Researcher: The target is the Arabidopsis thaliana BTB/POZ domain-containing protein At1g01640: MTEAEQKAAFLGGLVVSFKEQMHTDVLVKPGEEAPPIPTHKAVLAARSKVFRNMLDSDECKTSPEESITLPDLSHDELKSLLEFLYSGNLKAPYNQYRSLYLAADKYDISYLQDVCRNHFIASLSSRNVLDILELASIPCDTILKDAAINHIVKHMEEVVVPMKYETFVQRNPDLSVEITRAYLRETKAKAKDHGAPLNGNTRPRIW

The starting nanobody, numbered sequentially, is: QVQLVESGGALVQPGGSLRLSCAASGFTFSDYAMRWYRQAPGKEREWVAGISSSGSYISYEDSVKGRFTISRDDARNTVYLQMNSLKPEDTAVYYCAAKSYFGRYDYWGQGTQVTVSS

Predicted complex (target, then binder):
Amino acid sequence: MTEAEQKAAFLGGLVVSFKEQMHTDVLVKPGEEAPPIPTHKAVLAARSKVFRNMLDSDECKTSPEESITLPDLSHDELKSLLEFLYSGNLKAPYNQYRSLYLAADKYDISYLQDVCRNHFIASLSSRNVLDILELASIPCDTILKDAAINHIVKHMEEVVVPMKYETFVQRNPDLSVEITRAYLRETKAKAKDHGAPLNGNTRPRIW
Amino acid sequence: QVQLVESGGALVQPGGSLRLSCAASGFTFSDYAMRWYRQAPGKEREWVAGISSSGSYISYEDSVKGRFTISRDDARNTVYLQMNSLKPEDTAVYYCAAKSYFGRYDYWGQGTQVTVSS
């Protein structure tokens, strides 16, 4: 067994304490009517300064069961989040990743956001890239945003010809300007490198 | 009632500096990403800078990188835009906005005028 495997097995005891509810000292409630999840304050506070502040609040300390509420998450999403705080491994259905990505920024859990971001980058396609760009814009995540814009620029016709793009522009006129400027920079860079025409078949001119 | 009130807009000379403030009330400021936008006469409103609710992620439009700095003070419910090395092209009405994470309402201020002219 490698040292990395031995360390992972050692840390696995923390996950067992969560799953078996050993010596929990706080309840975490989702945004819906569902059972609260017994959790450890030390883990919450260690992983998030936002959770640390929530645990120190009068609302938490004066509640009958000493609890905090994460109102934007479903029970299943909350369970996935909490398991991640103990294990560092995200084992969630892909339909939870949007909510977990946003929660990671809201609650300042940078490693969870990195895991979700890497998933979105790996899954980029012309069908989903506009949705991913909208998502990345909420926390101003320049890594995911730049990856999405780069994909759009490289696949401009596939992305901008369908009607979905018109709806996207109506919701996001500022992002559409960013896309156009990025395309222009790429077109100028290609023309400078190769003498290629600036007006290829890869973008509409908006300005 | 929700309010975002920008202040600090002024007439400045090229190369000058200016600090904009946006005071928020009527909502939980720490739950929102904050952004600055600007709109020059006859042009579309464009994004300038953004800061996540935690303050951990900060981003800028390319033309302002290295000149503008966004920050937030959650104790004062205020977001700032420090603008240095101002150019005539920066002349615009500057708006702050509060961006919802989970599909709730976004909020906008009324704007403050920045004019960069000799």
């Amino acid at each position: 067994m490698t040292e990395a495997e031995q360390k992972a097995a050692f840390l696995g005891g923390l996950v067992v304490s969560f799953k078996e509810q050993m010596h929990t000292d706080v309840l975490v409630k989702p945004g819906e009517e569902a059972p609260p999840i017994p959790t450890h304050k030390a883990v919450l506070a260690a992983r998030s300064k936002v959770f640390r502040n929530m645990l120190d609040s009068d609302e938490c300390k004066t509640s009958p069961e000493e609890s905090i509420t994460l109102p934007d998450l479903s029970h299943d999403e909350l369970k996935s989040l909490l398991e991640f705080l103990y294990s560092g491994n995200l084992k969630a259905p892909y339909n939870q990743y949007r909510s977990l990505y946003l929660a990671a920024d809201k609650y300042d859990i940078s490693y969870l956001q990195d895991v979700c971001r890497n998933h979105f980058i790996a899954s980029l396609s012309s069908r989903n890239v506009l949705d991913i760009l909208e998502l990345a814009s909420i926390p101003c995540d320049t890594i995911l945003k730049d990856a999405a814009i780069n994909h759009i620029v490289k696949h401009m016709e596939e992305v901008v010809v369908p009607m979905k793009y018109e709806t996207f522009v109506q919701r996001n006129p500022d992002l559409s300007v960013e896309i156009t400027r990025a395309y222009l920079r790429e077109t100028k860079a290609k023309a400078k490198d190769h003498g290629a025409p600036l007006n290829g078949n890869t973008r509409p001119r908006i300005w | 009632q929700v309010q975002l009130v920008e202040s600090g807009g002024a007439l400045v000379q090229p190369g000058g500096s200016l600090r904009l403030s946006c005071a928020a009330s009527g909502f939980t400021f720490s739950d929102y990403a904050m952004r600055w936008y600007r709109q020059a006469p006859g042009k579309e409103r464009e994004w300038v800078a953004g800061i996540s609710s935690s303050g951990s992620y900060i981003s800028y439009e390319d033309s302002v990188k290295g000149r503008f700095t966004i920050s937030r003070d959650d104790a004062r419910n205020t977001v700032y835009l420090q603008m240095n090395s101002l150019k005539p092209e920066d002349t615009a009405v500057y708006y702050c906005a509060a961006k919802s994470y989970f599909g709730r309402y976004d909020y906008w201020g009324q704007g403050t005028q920045v004019t960069v002219s000799s």

Modeller: Every structure and effect on binding here is predicted rather than measured.

Researcher: What do the binder mutations Y57T in CDR2 and A98V in CDR3 do?

Modeller: They are predicted to be severely damaging. Y57 hydrogen-bonds to target Q113 and R117, while A98 has no stable contact. The mutant cannot be placed reliably, so contacts cannot assign blame.

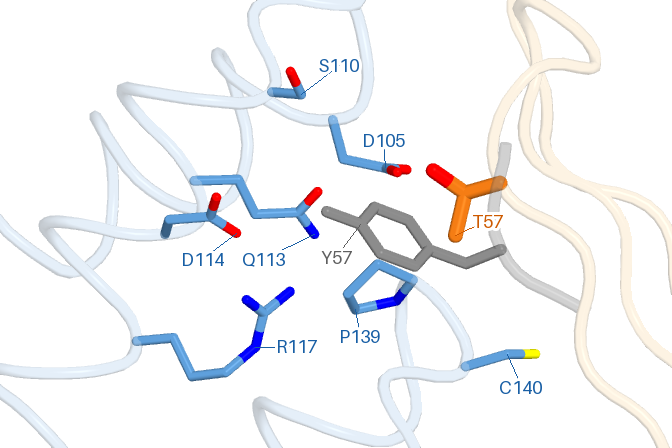
Y57T near target Q113 and R117, with the old side chain gray, the new orange and target residues blue. Here and below, any dashes link polar atoms that lie close in one sampled model; the description keeps to bonds found in a majority of the models.

Researcher: And Y57T with S54T, both in CDR2?

Modeller: This candidate is predicted to be advantageous and becomes the incumbent. Position 54 still rests against target D108. T57 gives up the tyrosine's bonds and only grazes target D105 and P139, but binder S59 gains a hydrogen bond to target C140's backbone, and binder Y101 meets target K106. A smaller residue may let its neighbours settle closer. A98V now looks the likelier cause of the earlier damage.

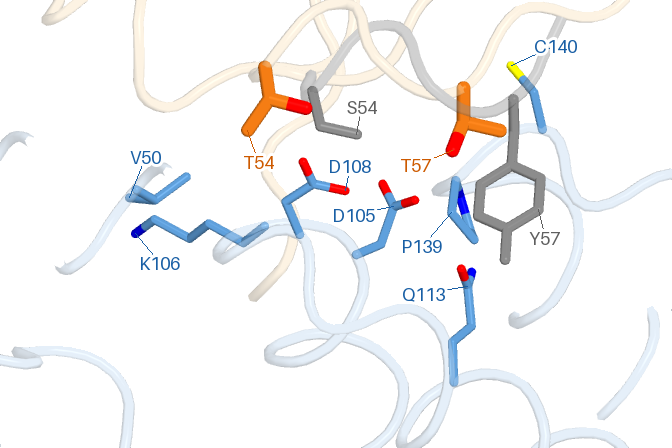
Y57T and S54T with target D105, D108 and P139.

Researcher: What about T54S with S59Y in that loop?

Modeller: The pair is predicted to be tolerated, with no gain, so the incumbent stays. Y59 hydrogen-bonds to target D105 and the P139 backbone. However, S54 sits more loosely, and losses elsewhere, including binder E46's salt bridge to target R181, may cancel the benefit.

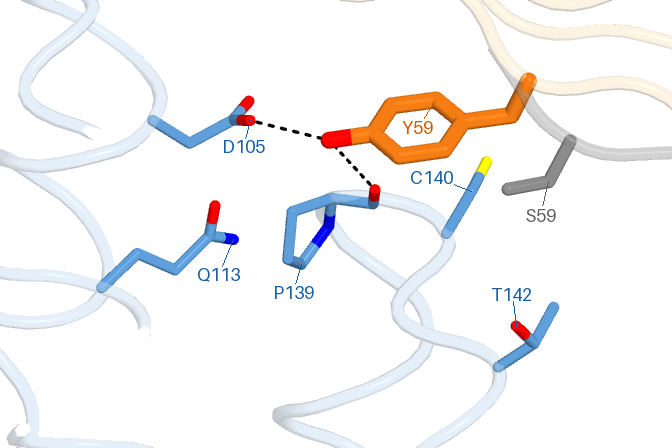
S59Y with target D105, P139 and C140.

Researcher: Suppose T54S comes with A98S instead?

Modeller: That is predicted to be slightly advantageous, and the incumbent now carries Y57T and A98S. S54 keeps touching target D108, S98 makes no lasting contact, and binder D31 loosens from target K106. These contacts don't explain the gain.

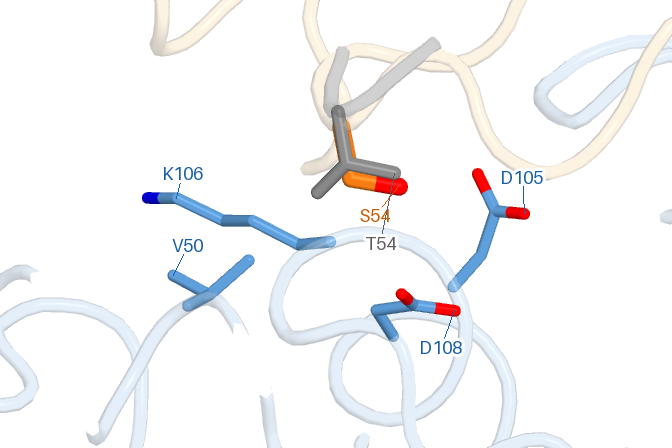
T54S with target K106 and D108.

Researcher: How do S98A and Y105P in CDR3 fare?

Modeller: They are predicted to be damaging. Neither position engages the target steadily before or after, and binder D31 even gains a salt bridge to target K106. Proline may distort the loop by restricting its backbone, though the reversion could contribute.

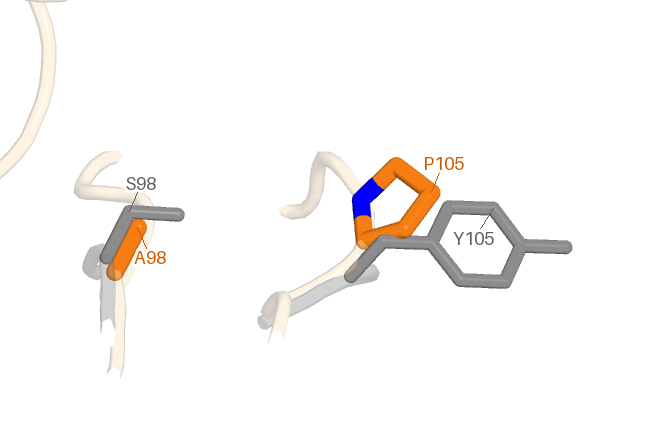
S98A and Y105P, with no target residue close enough to draw.

Researcher: And S98A with F102W, also in CDR3?

Modeller: The prediction is slightly damaging. Binder F102 lies against target D72, S99, L102 and A103. Tryptophan trades S99 for K106, so the larger ring perhaps fits this mostly helical patch less well.

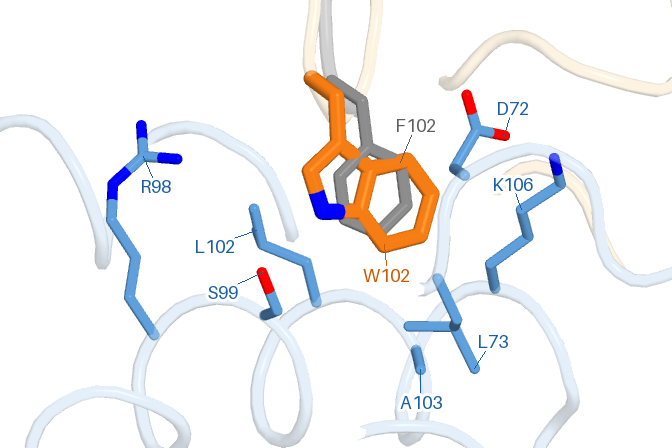
F102W with target D72, S99, L102, A103 and K106.

Researcher: What happens with D31Q in CDR1 and S52H in CDR2?

Modeller: Together they are predicted to be very damaging. In the incumbent, D31 brushes target K106 and S52 brushes target D105; the mutant has no dependable placement. Losing a negative charge near lysine, or crowding by histidine, might be responsible.

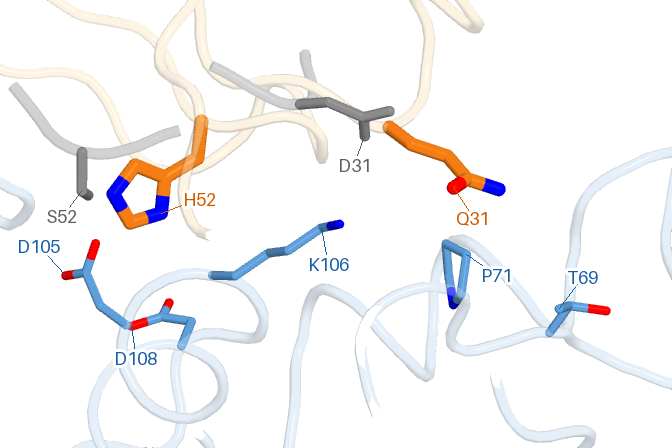
D31Q and S52H with target D105, K106 and D108.

Researcher: What of S98A with F102Y?

Modeller: This candidate is predicted to be damaging. Tyrosine keeps most of phenylalanine's contacts and adds hydrogen bonds to the backbone of target S99 and A103. It fares worse than tryptophan with the same partner mutation, so those bonds may not repay the cost of burying a hydroxyl.

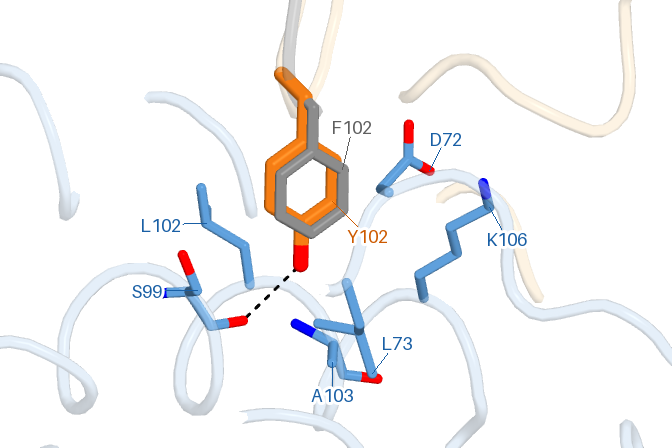
F102Y with target D72, S99, L102 and A103.

Researcher: And A33L in CDR1 with S52K?

Modeller: They are predicted to be tolerated, leaving the incumbent in place. L33, like alanine, only skims target I138, while K52 turns a faint contact into salt bridges with target D105 and D108. Lysine suits that acidic pair, but binder R35 and Y37 lose contact with target C140 and D174 respectively, possibly offsetting it. Size alone seems no barrier at position 52.

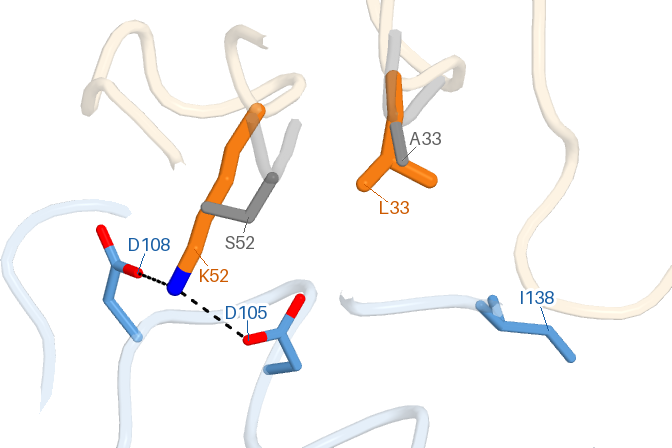
S52K and A33L with target D105, D108 and I138.

Researcher: What does S98A do alongside K99R in CDR3?

Modeller: The combination is predicted to be advantageous, so the incumbent now carries Y57T and K99R. Position 98 still lacks a stable contact, and arginine lies against target I138 as lysine does. Its flat guanidinium group may cover that hydrophobic side chain better, but the contacts show no difference, and neither mutation is isolated.

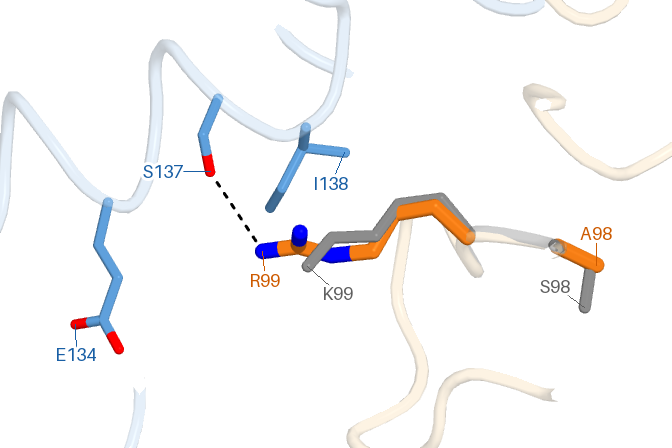
K99R and S98A with target E134, S137 and I138.

Researcher: How about R99K with its neighbour S100D?

Modeller: That pair is predicted to be damaging. Lysine retains the contact with target I138. S100 lightly touches the same residue, whereas aspartate sits near target D72, suggesting repulsion between negative charges.

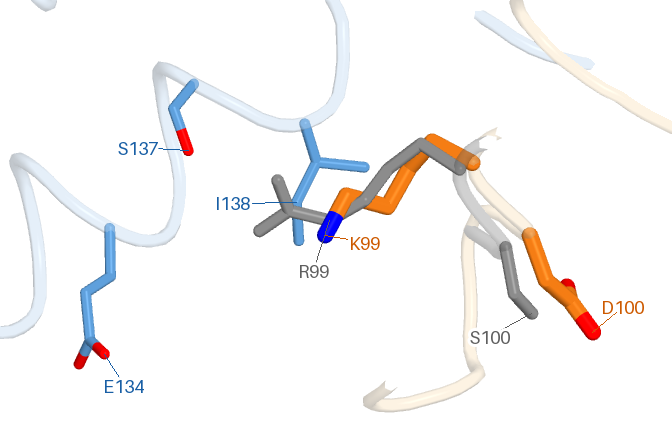
R99K and S100D with target E134, S137 and I138.

Researcher: And R99K with D31E?

Modeller: These are predicted to be tolerated, and the incumbent stands. Position 31 stays acidic and against target K106, and position 99 stays against target I138. Either arginine's edge over lysine is small or glutamate compensates for its loss.

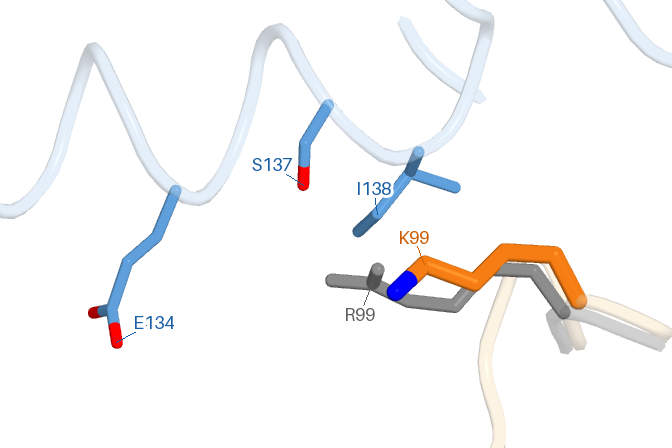
R99K with target E134, S137 and I138.

Researcher: What if R99K comes with A33G?

Modeller: The predicted effect is strongly damaging. K99 still meets target I138, but glycine loses alanine's light touch on it. Since R99K is tolerated beside D31E, suspicion falls on glycine, which may leave a cavity or loosen CDR1.

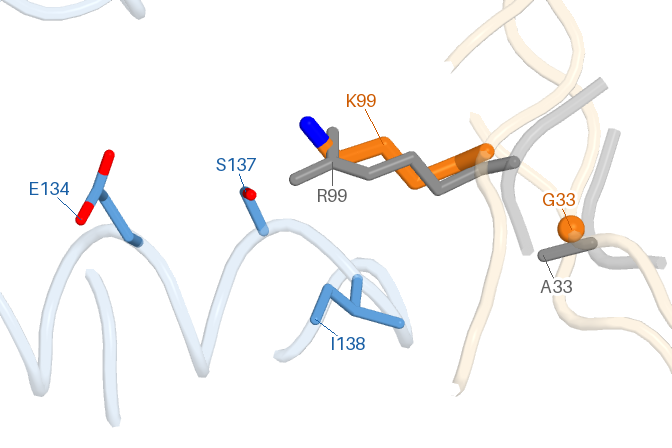
R99K and A33G with target E134, S137 and I138.

Researcher: And A33S, R99K and Y105F together?

Modeller: They are predicted to be damaging. S33 gains a hydrogen bond to target I138's backbone, K99 keeps its contact, and binder position 105 remains unengaged. Elsewhere, binder W47 loses target C140, and binder S53 loses its bond to target K106's backbone. Serine may shift the fit, but the three effects cannot be separated.

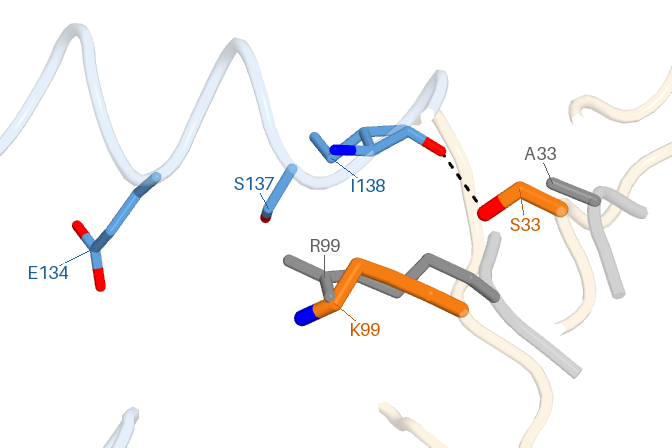
R99K and A33S with target E134, S137 and I138.

Researcher: Which design is best overall?

Modeller: The one carrying Y57T and K99R, predicted to be far better than the start, with a confidently modelled interface: QVQLVESGGALVQPGGSLRLSCAASGFTFSDYAMRWYRQAPGKEREWVAGISSSGSTISYEDSVKGRFTISRDDARNTVYLQMNSLKPEDTAVYYCAARSYFGRYDYWGQGTQVTVSS

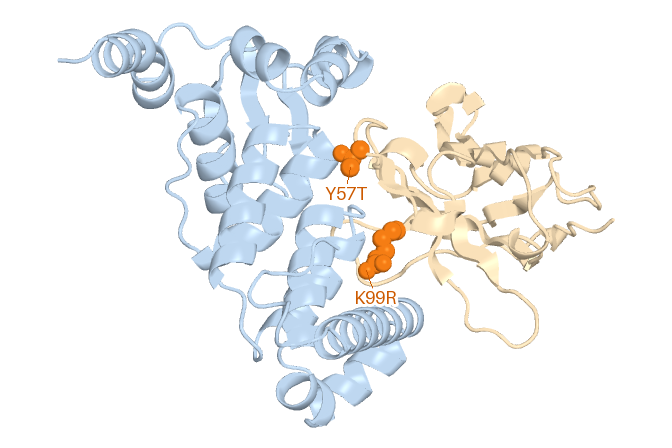
The final complex, with the target pale blue, the binder pale orange and the Y57T and K99R side chains as orange spheres.

Researcher: What does this target want from a binder?

Modeller: In CDR3, the predictions favor phenylalanine at 102 against target D72, S99, L102 and A103, tyrosine at 101 against target D105 and K106, and arginine, or possibly lysine, at 99 over target I138.

In CDR2 they favor small hydroxyl-bearing residues: S56 and T57 hydrogen-bond to target D108 and D105, and S53 and S59 to the target backbone. Around these, the binder keeps an acidic residue at 31 beside target K106, R35 bonded to the backbone of target S137 and I138, and framework W47 and E46 against target C140 and R181.

They favor keeping alanine at binder position 33, and avoiding valine at 98, aspartate at 100, tyrosine or tryptophan at 102, proline at 105, and D31Q with S52H, though each warning rests on combined mutations. Extra hydrogen bonds or salt bridges do not by themselves ensure better predicted binding.